A binder for this site on the terminase small subunit of an unclassified Caudoviricetes phage has to cover nonpolar side chains on a largely helical surface while accommodating the charged and polar groups among them. Burying the former is usually favorable, but any polar group that loses its water needs a new partner.

The target sequence is: MKFAAFQNPAVFELLNRLFVAQVPVKVAYKLSKIQKAVTVESERYQELRMKIVTKHGSKDEAGELIVDEAGNAKLEDGVIEALVEEMRELHDIEVALDNKIKLDDLEKVELSATDLSILEMLDILEE

The starting binder is a 119-residue nanobody: QVQLVESGGGLVQPGGSLRLSCAASGFTLGDADTYWVRQAPGKGPEWLSHMEKDSGSTKYTDSVKGRFTISRDNAKNTLYLQMNSLKPDDTAVYYCVALFRTVLLDVYWGQGTQVTVSS

This is the structural model for those sequences.
Amino acid sequence: MKFAAFQNPAVFELLNRLFVAQVPVKVAYKLSKIQKAVTVESERYQELRMKIVTKHGSKDEAGELIVDEAGNAKLEDGVIEALVEEMRELHDIEVALDNKIKLDDLEKVELSATDLSILEMLDILEE
Amino acid sequence: QVQLVESGGGLVQPGGSLRLSCAASGFTLGDADTYWVRQAPGKGPEWLSHMEKDSGSTKYTDSVKGRFTISRDNAKNTLYLQMNSLKPDDTAVYYCVALFRTVLLDVYWGQGTQVTVSS
């Protein structure tokens, strides 16, 4: 899966729905491991994202990000291009999740076409 | 949820014109700073044009100033790049980019559209 997936809140909504679904215990165990692995990588993504933001955002004397009256981070014109390019590199990072599921394992779960697209984006489906 | 989809690229002769579109979904374009960026084979990204959120104020890099025009249609939630007087050196993949200025900052790139300027 790419870290860009973590920009989509539907990823977490689907995984939470699958985690609470009534499925055989071996399937529940795989889903539990998948959800834990996604959570760990999501936390790593947020940490790396905040490092990029902190690197380029203007800071006060205490090292805190400066925000304007509207709550926007203060960015000097000269840092925008580098910040955005670094964010693109972050979003292109690929991670392999060790656990996969078959669609047959989810036969009792109602899945939309959108849900299937998310499962494919996460790269957790096997034949 | 947030998505940017570029279209309107293609093959055009030198001196020709193209209009690129970037359809945005999952957010309102006026809430983000938006950019057109191009990347030619073997080169780094070149930042062409910027439209400020809210105000819609525009800026251009020198290499495209006077030839390219960024614009926005709020009713269609679509960003445009009008490209005139195209040159072979304009051959690249063209991307639209949205930057959200919050404490957490967020950035979205489109998948890009190919523009080829060739005889």

Residues are numbered sequentially along each chain, not by an antibody scheme. All the structures and outcomes here are model predictions, and none has been checked by experiment.

At the outset, the nanobody's CDR3 loop reaches the target's Gln7 and Arg49 and a nonpolar patch that includes Leu75, Ile80, Leu83, Val84 and Met87. Framework residues Pro45, Trp47, Tyr95 and Trp109 lie along the target helix running from Glu81 to Arg88. Each design is compared with its parent, the best design so far.

The first design puts tyrosine in place of Leu104, a CDR3 residue whose backbone hydrogen-bonds to the target's Arg49. This variant is predicted to bind about as tightly as the parent. Tyrosine keeps the bond and packs against Arg49, but neighboring Leu105 loses its own backbone bond to that arginine, so gain and loss may cancel.

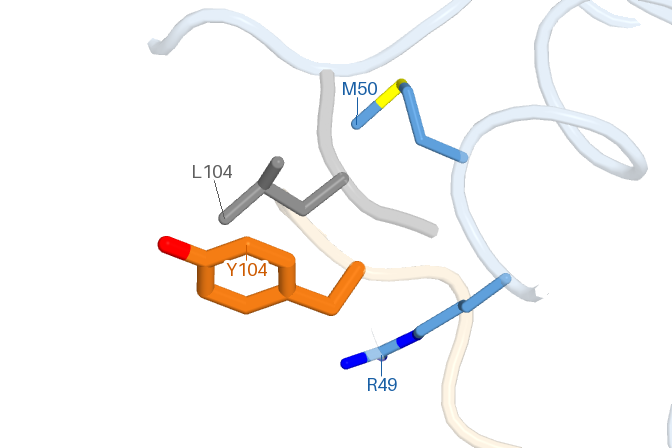
Tyrosine in place of Leu104 near Arg49 and Met50, with the old side chain in gray, the new one in orange and target residues in blue. Dashes in these pictures mark polar contacts in a single prediction; only those that persist from model to model count as bonds in the text.

Next comes lysine in place of Arg101, a CDR3 residue that only grazes the target's Asn72 and Ile80. The change is predicted to be neutral for affinity. Lysine brushes those residues, along with Ala73 and Leu75, and one long cation presumably serves as well as another where contact is so light.

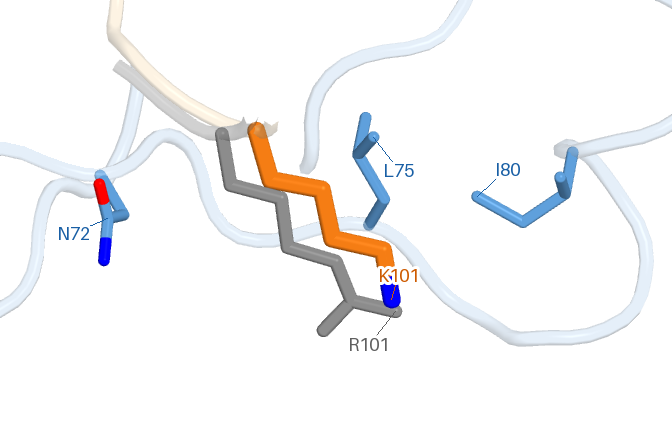
Lysine in place of Arg101, with the target's Asn72, Leu75 and Ile80.

Two CDR3 changes then come together: glutamine in place of Val97, which just reaches the target's Val84, and asparagine in place of Tyr108, which rests against its Gln7. With both, the binder is predicted to underperform the parent badly. No reliable binding arrangement emerges, leaving no new contacts to read. Polar amides may be poor substitutes for this nonpolar and aromatic surface, but their effects cannot be separated.

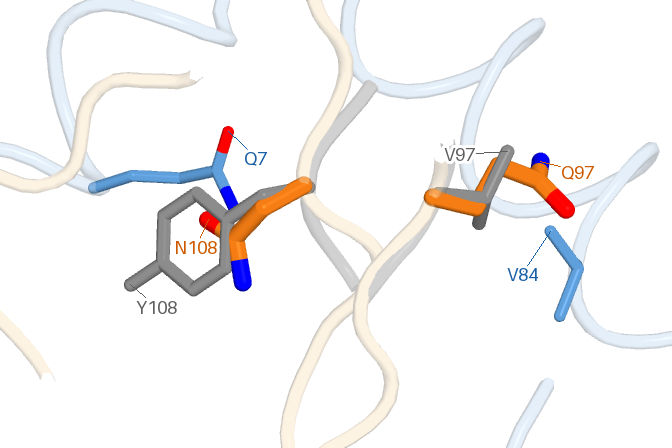
Glutamine in place of Val97 and asparagine in place of Tyr108, overlaid on the parent's pose beside the target's Gln7 and Val84.

Another pair puts leucine in place of Val103 and isoleucine in place of Leu104. In the parent, Val103 skims the target's Val53, Val67 and Gly71, and Leu104 makes its backbone bond to Arg49. The prediction here is for weaker binding. Leu103 meets the target's Ala70 and forms a backbone bond to Asn72, while Ile104 leans on Arg49 without the old bond, and Leu105 leaves Val53. The pair seems to reseat the loop at a net cost.

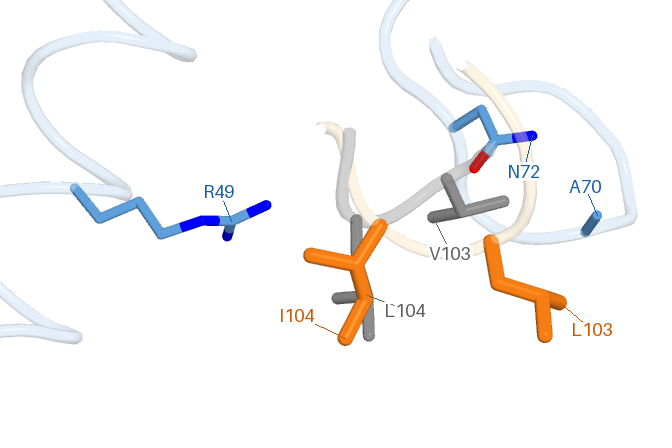
Leucine in place of Val103 and isoleucine in place of Leu104, with the old binder overlaid on the new pose near the target's Arg49, Ala70 and Asn72.

The following design has tryptophan in place of Leu105, which bonds through its backbone to the target's Arg49 and sits against Val53, Leu75 and Leu83. Its modelled grip is tighter than before, and it becomes the parent. Tryptophan packs against Leu75 and Ile80 and hydrogen-bonds to the backbone of Ala73. An indole probably suits this spot because it offers a broad nonpolar face and an NH donor together. Elsewhere, the binder's Leu104 settles against Arg49 and Val53 and its Gln39 bonds to Arg88, although Leu99 slips off Ile80.

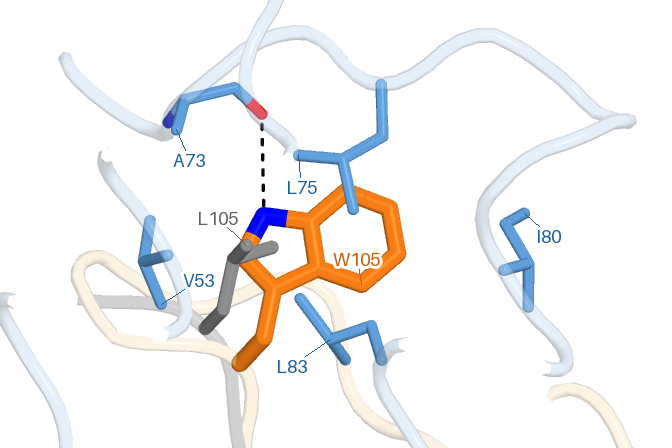
Tryptophan in place of Leu105, among the target's Val53, Ala73, Leu75, Ile80 and Leu83.

In CDR1, methionine goes in place of Tyr35, which now has only slight contact with the target's Ile80. This variant is expected to bind far less tightly than the parent. Methionine reaches the target's Val84, and the binder's Lys59 gains a salt bridge to Asp77, but its Glu52 also approaches that same negative charge. Repulsion may contribute, as may the loss of a rigid ring that supports the binder's own surface.

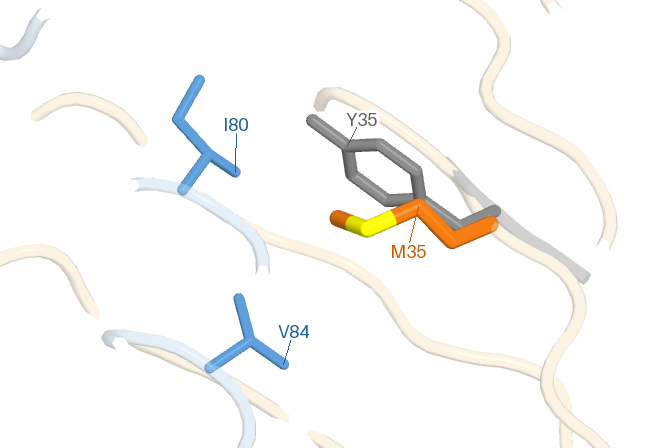
Methionine in place of Tyr35, beside the target's Ile80 and Val84.

Back in CDR3, leucine in place of Thr102 alters a residue that hardly touches the target's Asn72. The computed effect is a large drop in affinity. Leucine makes no more of that contact, and the changes lie elsewhere: the binder's Asp106 loses a salt bridge it has with Arg49 in this parent, and Leu104 leaves Val53. Leu99 regains Ile80, and Asp106 and Tyr108 bond to Gln7. The loop appears to shift, though these mixed contacts do not explain so large a penalty.

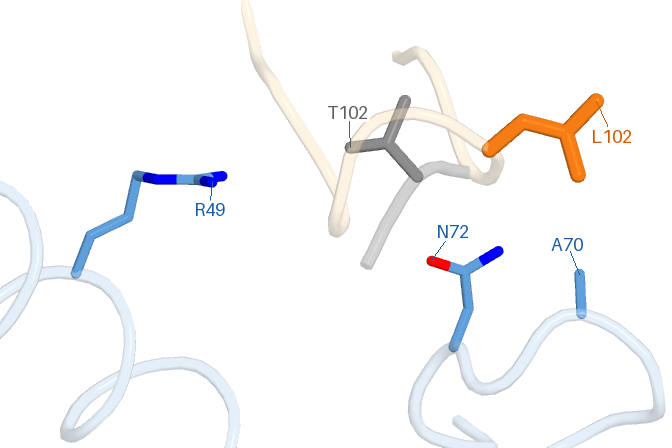
Leucine in place of Thr102, near the target's Arg49, Ala70 and Asn72.

The next design puts arginine in place of Tyr35, again replacing the ring at the edge of the target's Ile80. With this change, the binder is expected to underperform the parent. Arginine forms a salt bridge with the target's Glu81, and the binder's Trp47 packs against Glu85, evidently without making up the loss. Since both flexible replacements fare worse, the tyrosine probably matters more than its light contact suggests.

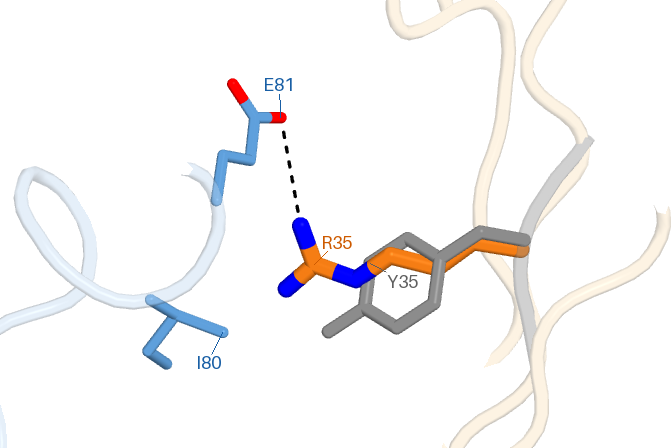
Arginine in place of Tyr35, with the target's Ile80 and Glu81.

Proline in place of Val107 is then combined with phenylalanine in place of Tyr108. The valine covers the target's Val84 and Met87 and makes a backbone bond to Gln7, on which the tyrosine rests. The prediction is for stronger binding, and both changes carry forward. Proline keeps the valine's contacts and adds His91, while phenylalanine stays against Gln7. Polar contacts reshuffle: the binder's Asp106 trades its Arg49 salt bridge for a bond to Gln7, Trp105 takes over the backbone bond to Arg49 from Leu104, and Tyr95 loses a bond to Arg88. Proline may stiffen the loop, but neither change can be credited alone.

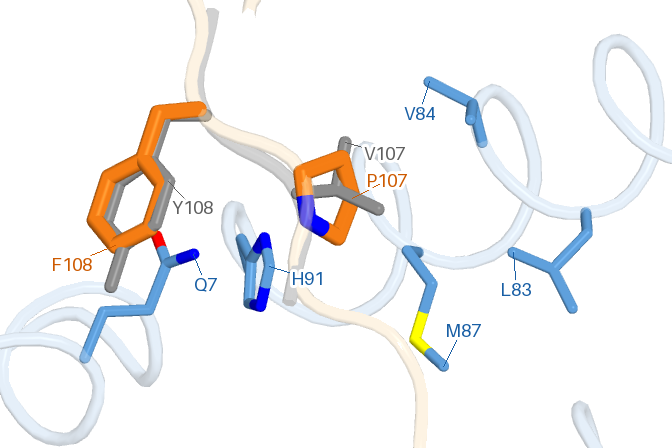
Proline in place of Val107 and phenylalanine in place of Tyr108, with the target's Gln7, Leu83, Val84, Met87 and His91.

On this parent, threonine in place of Pro107 removes the ring lying against the target's Val84, Met87 and His91. The predicted grip is about the same as before. Threonine loses His91 but keeps the other two and the backbone bond to Gln7, while the binder's Asp106 swings back to Arg49. Neither proline's rigidity nor its His91 contact therefore seems essential.

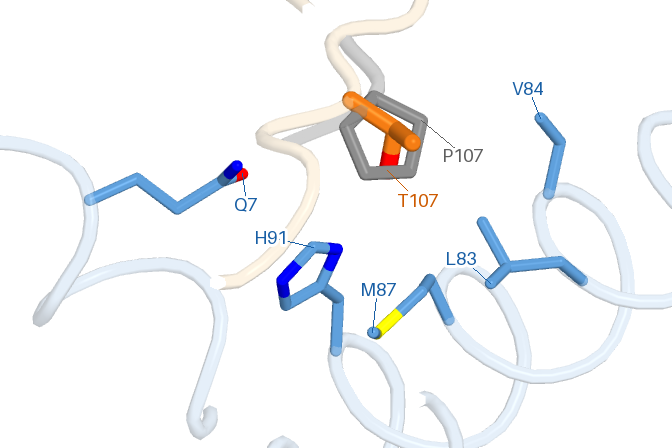
Threonine in place of Pro107, beside the target's Gln7, Leu83, Val84, Met87 and His91.

Alanine in place of Thr102, which lightly touches the target's Arg49 and Asn72, is paired with asparagine in place of Pro107, over Val84, Met87 and His91. This variant is predicted to bind less tightly than the parent. Ala102 makes a backbone bond to Asn72, and Asn107 keeps the contacts that threonine kept. However, the binder's Leu99 leaves Val84, Leu104 leaves Val53, and Trp105 loses its backbone bond to Arg49. The loop seems less well seated, and either change could be responsible.

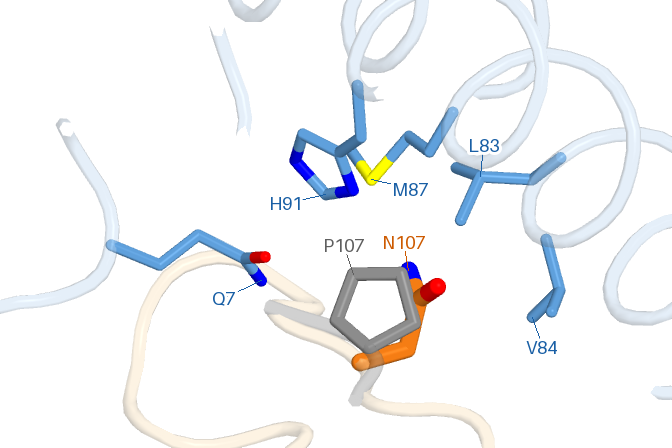
Asparagine in place of Pro107, with the target's Gln7, Leu83, Val84, Met87 and His91.

Lysine in place of Asp106 reverses the charge of a residue that hydrogen-bonds to the target's Gln7. The change is predicted to reduce affinity sharply, and the complex cannot be modelled with confidence. Aspartate pairs with the target's Arg49 in some of the other designs, so lysine probably brings repulsion while also removing a hydrogen-bond acceptor.

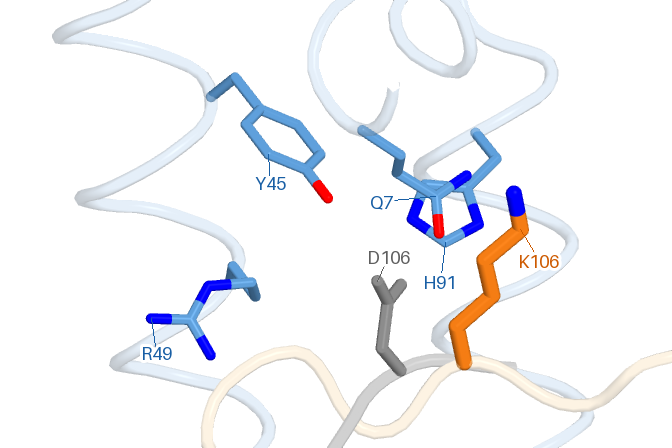
Lysine in place of Asp106, near the target's Gln7, Tyr45, Arg49 and His91.

The next change is asparagine in place of Leu104, which by now packs against the target's Arg49, Met50 and Val53. With it, the binder outperforms the parent in the model, and this design becomes the new parent. Asn104 lies against the target's Asn72, makes backbone bonds to Arg49 and Asn72, and bonds to the backbone of Ala73. The binder's Val103 switches its backbone bond from Asn72 to Arg49, and Trp105 gives up its Arg49 bond but reaches Leu83. A short amide can apparently fasten CDR3 to the target's loop in a way that leucine, isoleucine and tyrosine do not.

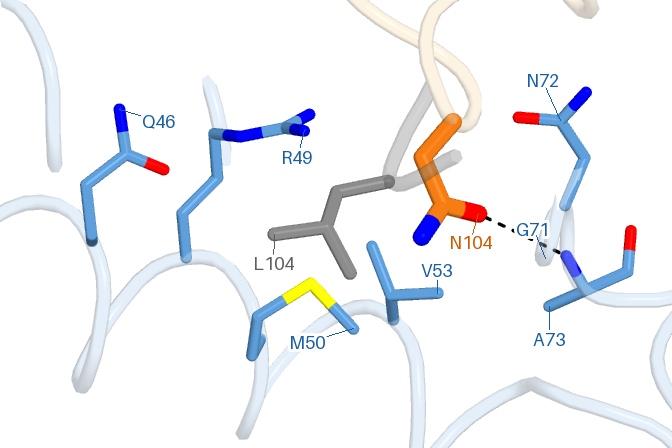
Asparagine in place of Leu104, among the target's Gln46, Arg49, Met50, Val53, Gly71, Asn72 and Ala73.

Serine in place of Val97 then accompanies isoleucine in place of Arg101. The old residues merely brush the target's Val84 and Asn72, respectively. Binding is predicted to be much weaker, with no dependable pose. Such slight contacts cannot account for this, and one or both residues may instead help shape CDR3.

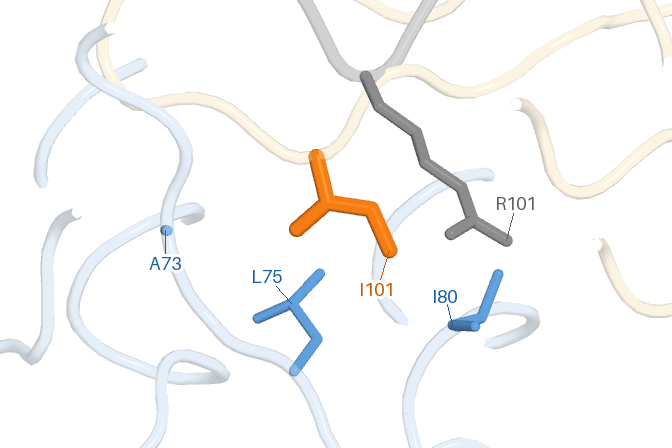
Isoleucine in place of Arg101, near the target's Ala73, Leu75 and Ile80.

Another design has glutamine in place of Leu99, which packs against the target's Val84, and proline in place of Arg101, at the fringe of Asn72. Its expected grip is far looser than before, and again no convincing complex forms. Glutamine could spoil a nonpolar contact and proline could distort the backbone, but their shares are unknown.

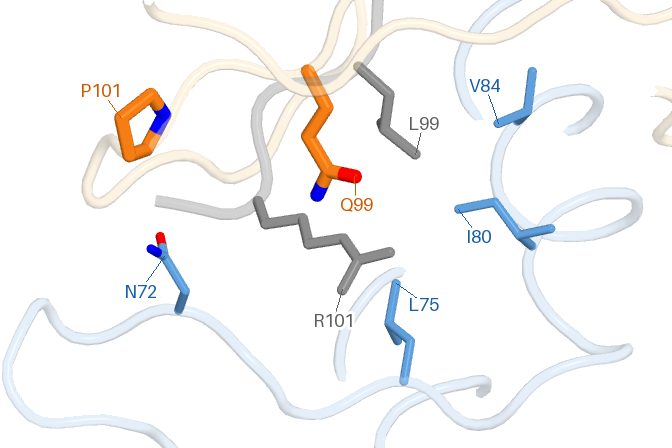
Glutamine in place of Leu99 and proline in place of Arg101, with the target's Asn72, Leu75, Ile80 and Val84.

Histidine in place of Thr102 changes a residue whose backbone now bonds to the target's Asn72. This variant is predicted to bind about as tightly as the parent. The bond survives, as one would expect if the main chain does the work. Leucine's poor showing here, on an earlier parent, may thus reflect its shape or lack of polarity more than its size.

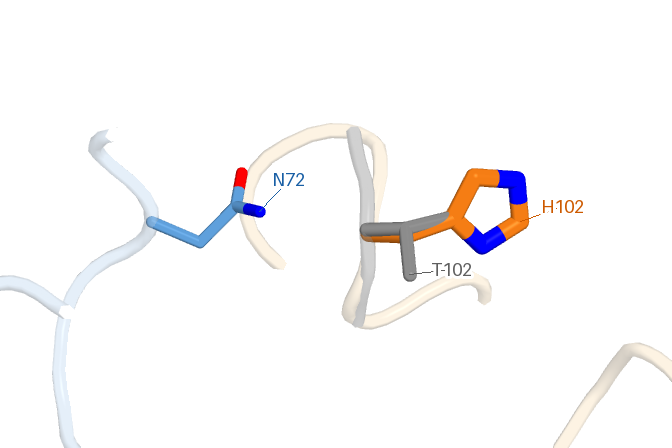
Histidine in place of Thr102, beside the target's Asn72.

The best design overall is the one that introduces Asn104, carrying Trp105, Pro107 and Phe108 with it. It is predicted to bind far better than the start, with a confidently modelled interface.

Its sequence is: QVQLVESGGGLVQPGGSLRLSCAASGFTLGDADTYWVRQAPGKGPEWLSHMEKDSGSTKYTDSVKGRFTISRDNAKNTLYLQMNSLKPDDTAVYYCVALFRTVNWDPFWGQGTQVTVSS

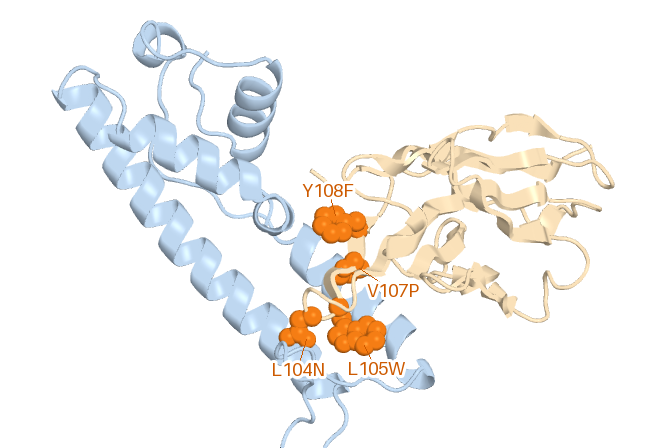
The whole final complex, with the target in pale blue, the binder in pale orange and the side chains that differ from the start as orange spheres.

For this target, the predictions favor nonpolar packing bordered by well-placed hydrogen bonds. In the binder, they favor a small amide at 104 to engage the target's Asn72 and Ala73, and tryptophan at 105 to cover Leu75, Ile80 and Leu83. Position 106 suits an acidic side chain near the target's Gln7 and Arg49, 107 a compact residue such as proline or threonine over Val84 and Met87, and 108 an aromatic ring against Gln7. The backbone from 102 to 104 should stay within reach of Arg49 and Asn72, with the binder's Pro45, Trp47, Tyr95 and Trp109 along the target helix.

The predictions argue against a positive charge at binder position 106, leucine at 102, and methionine or arginine in place of Tyr35. They also suggest keeping Val97, Leu99 and a long basic residue at 101, though that evidence comes mostly from paired changes. A light contact does not make a residue safe to replace, and a new salt bridge does not by itself improve predicted binding.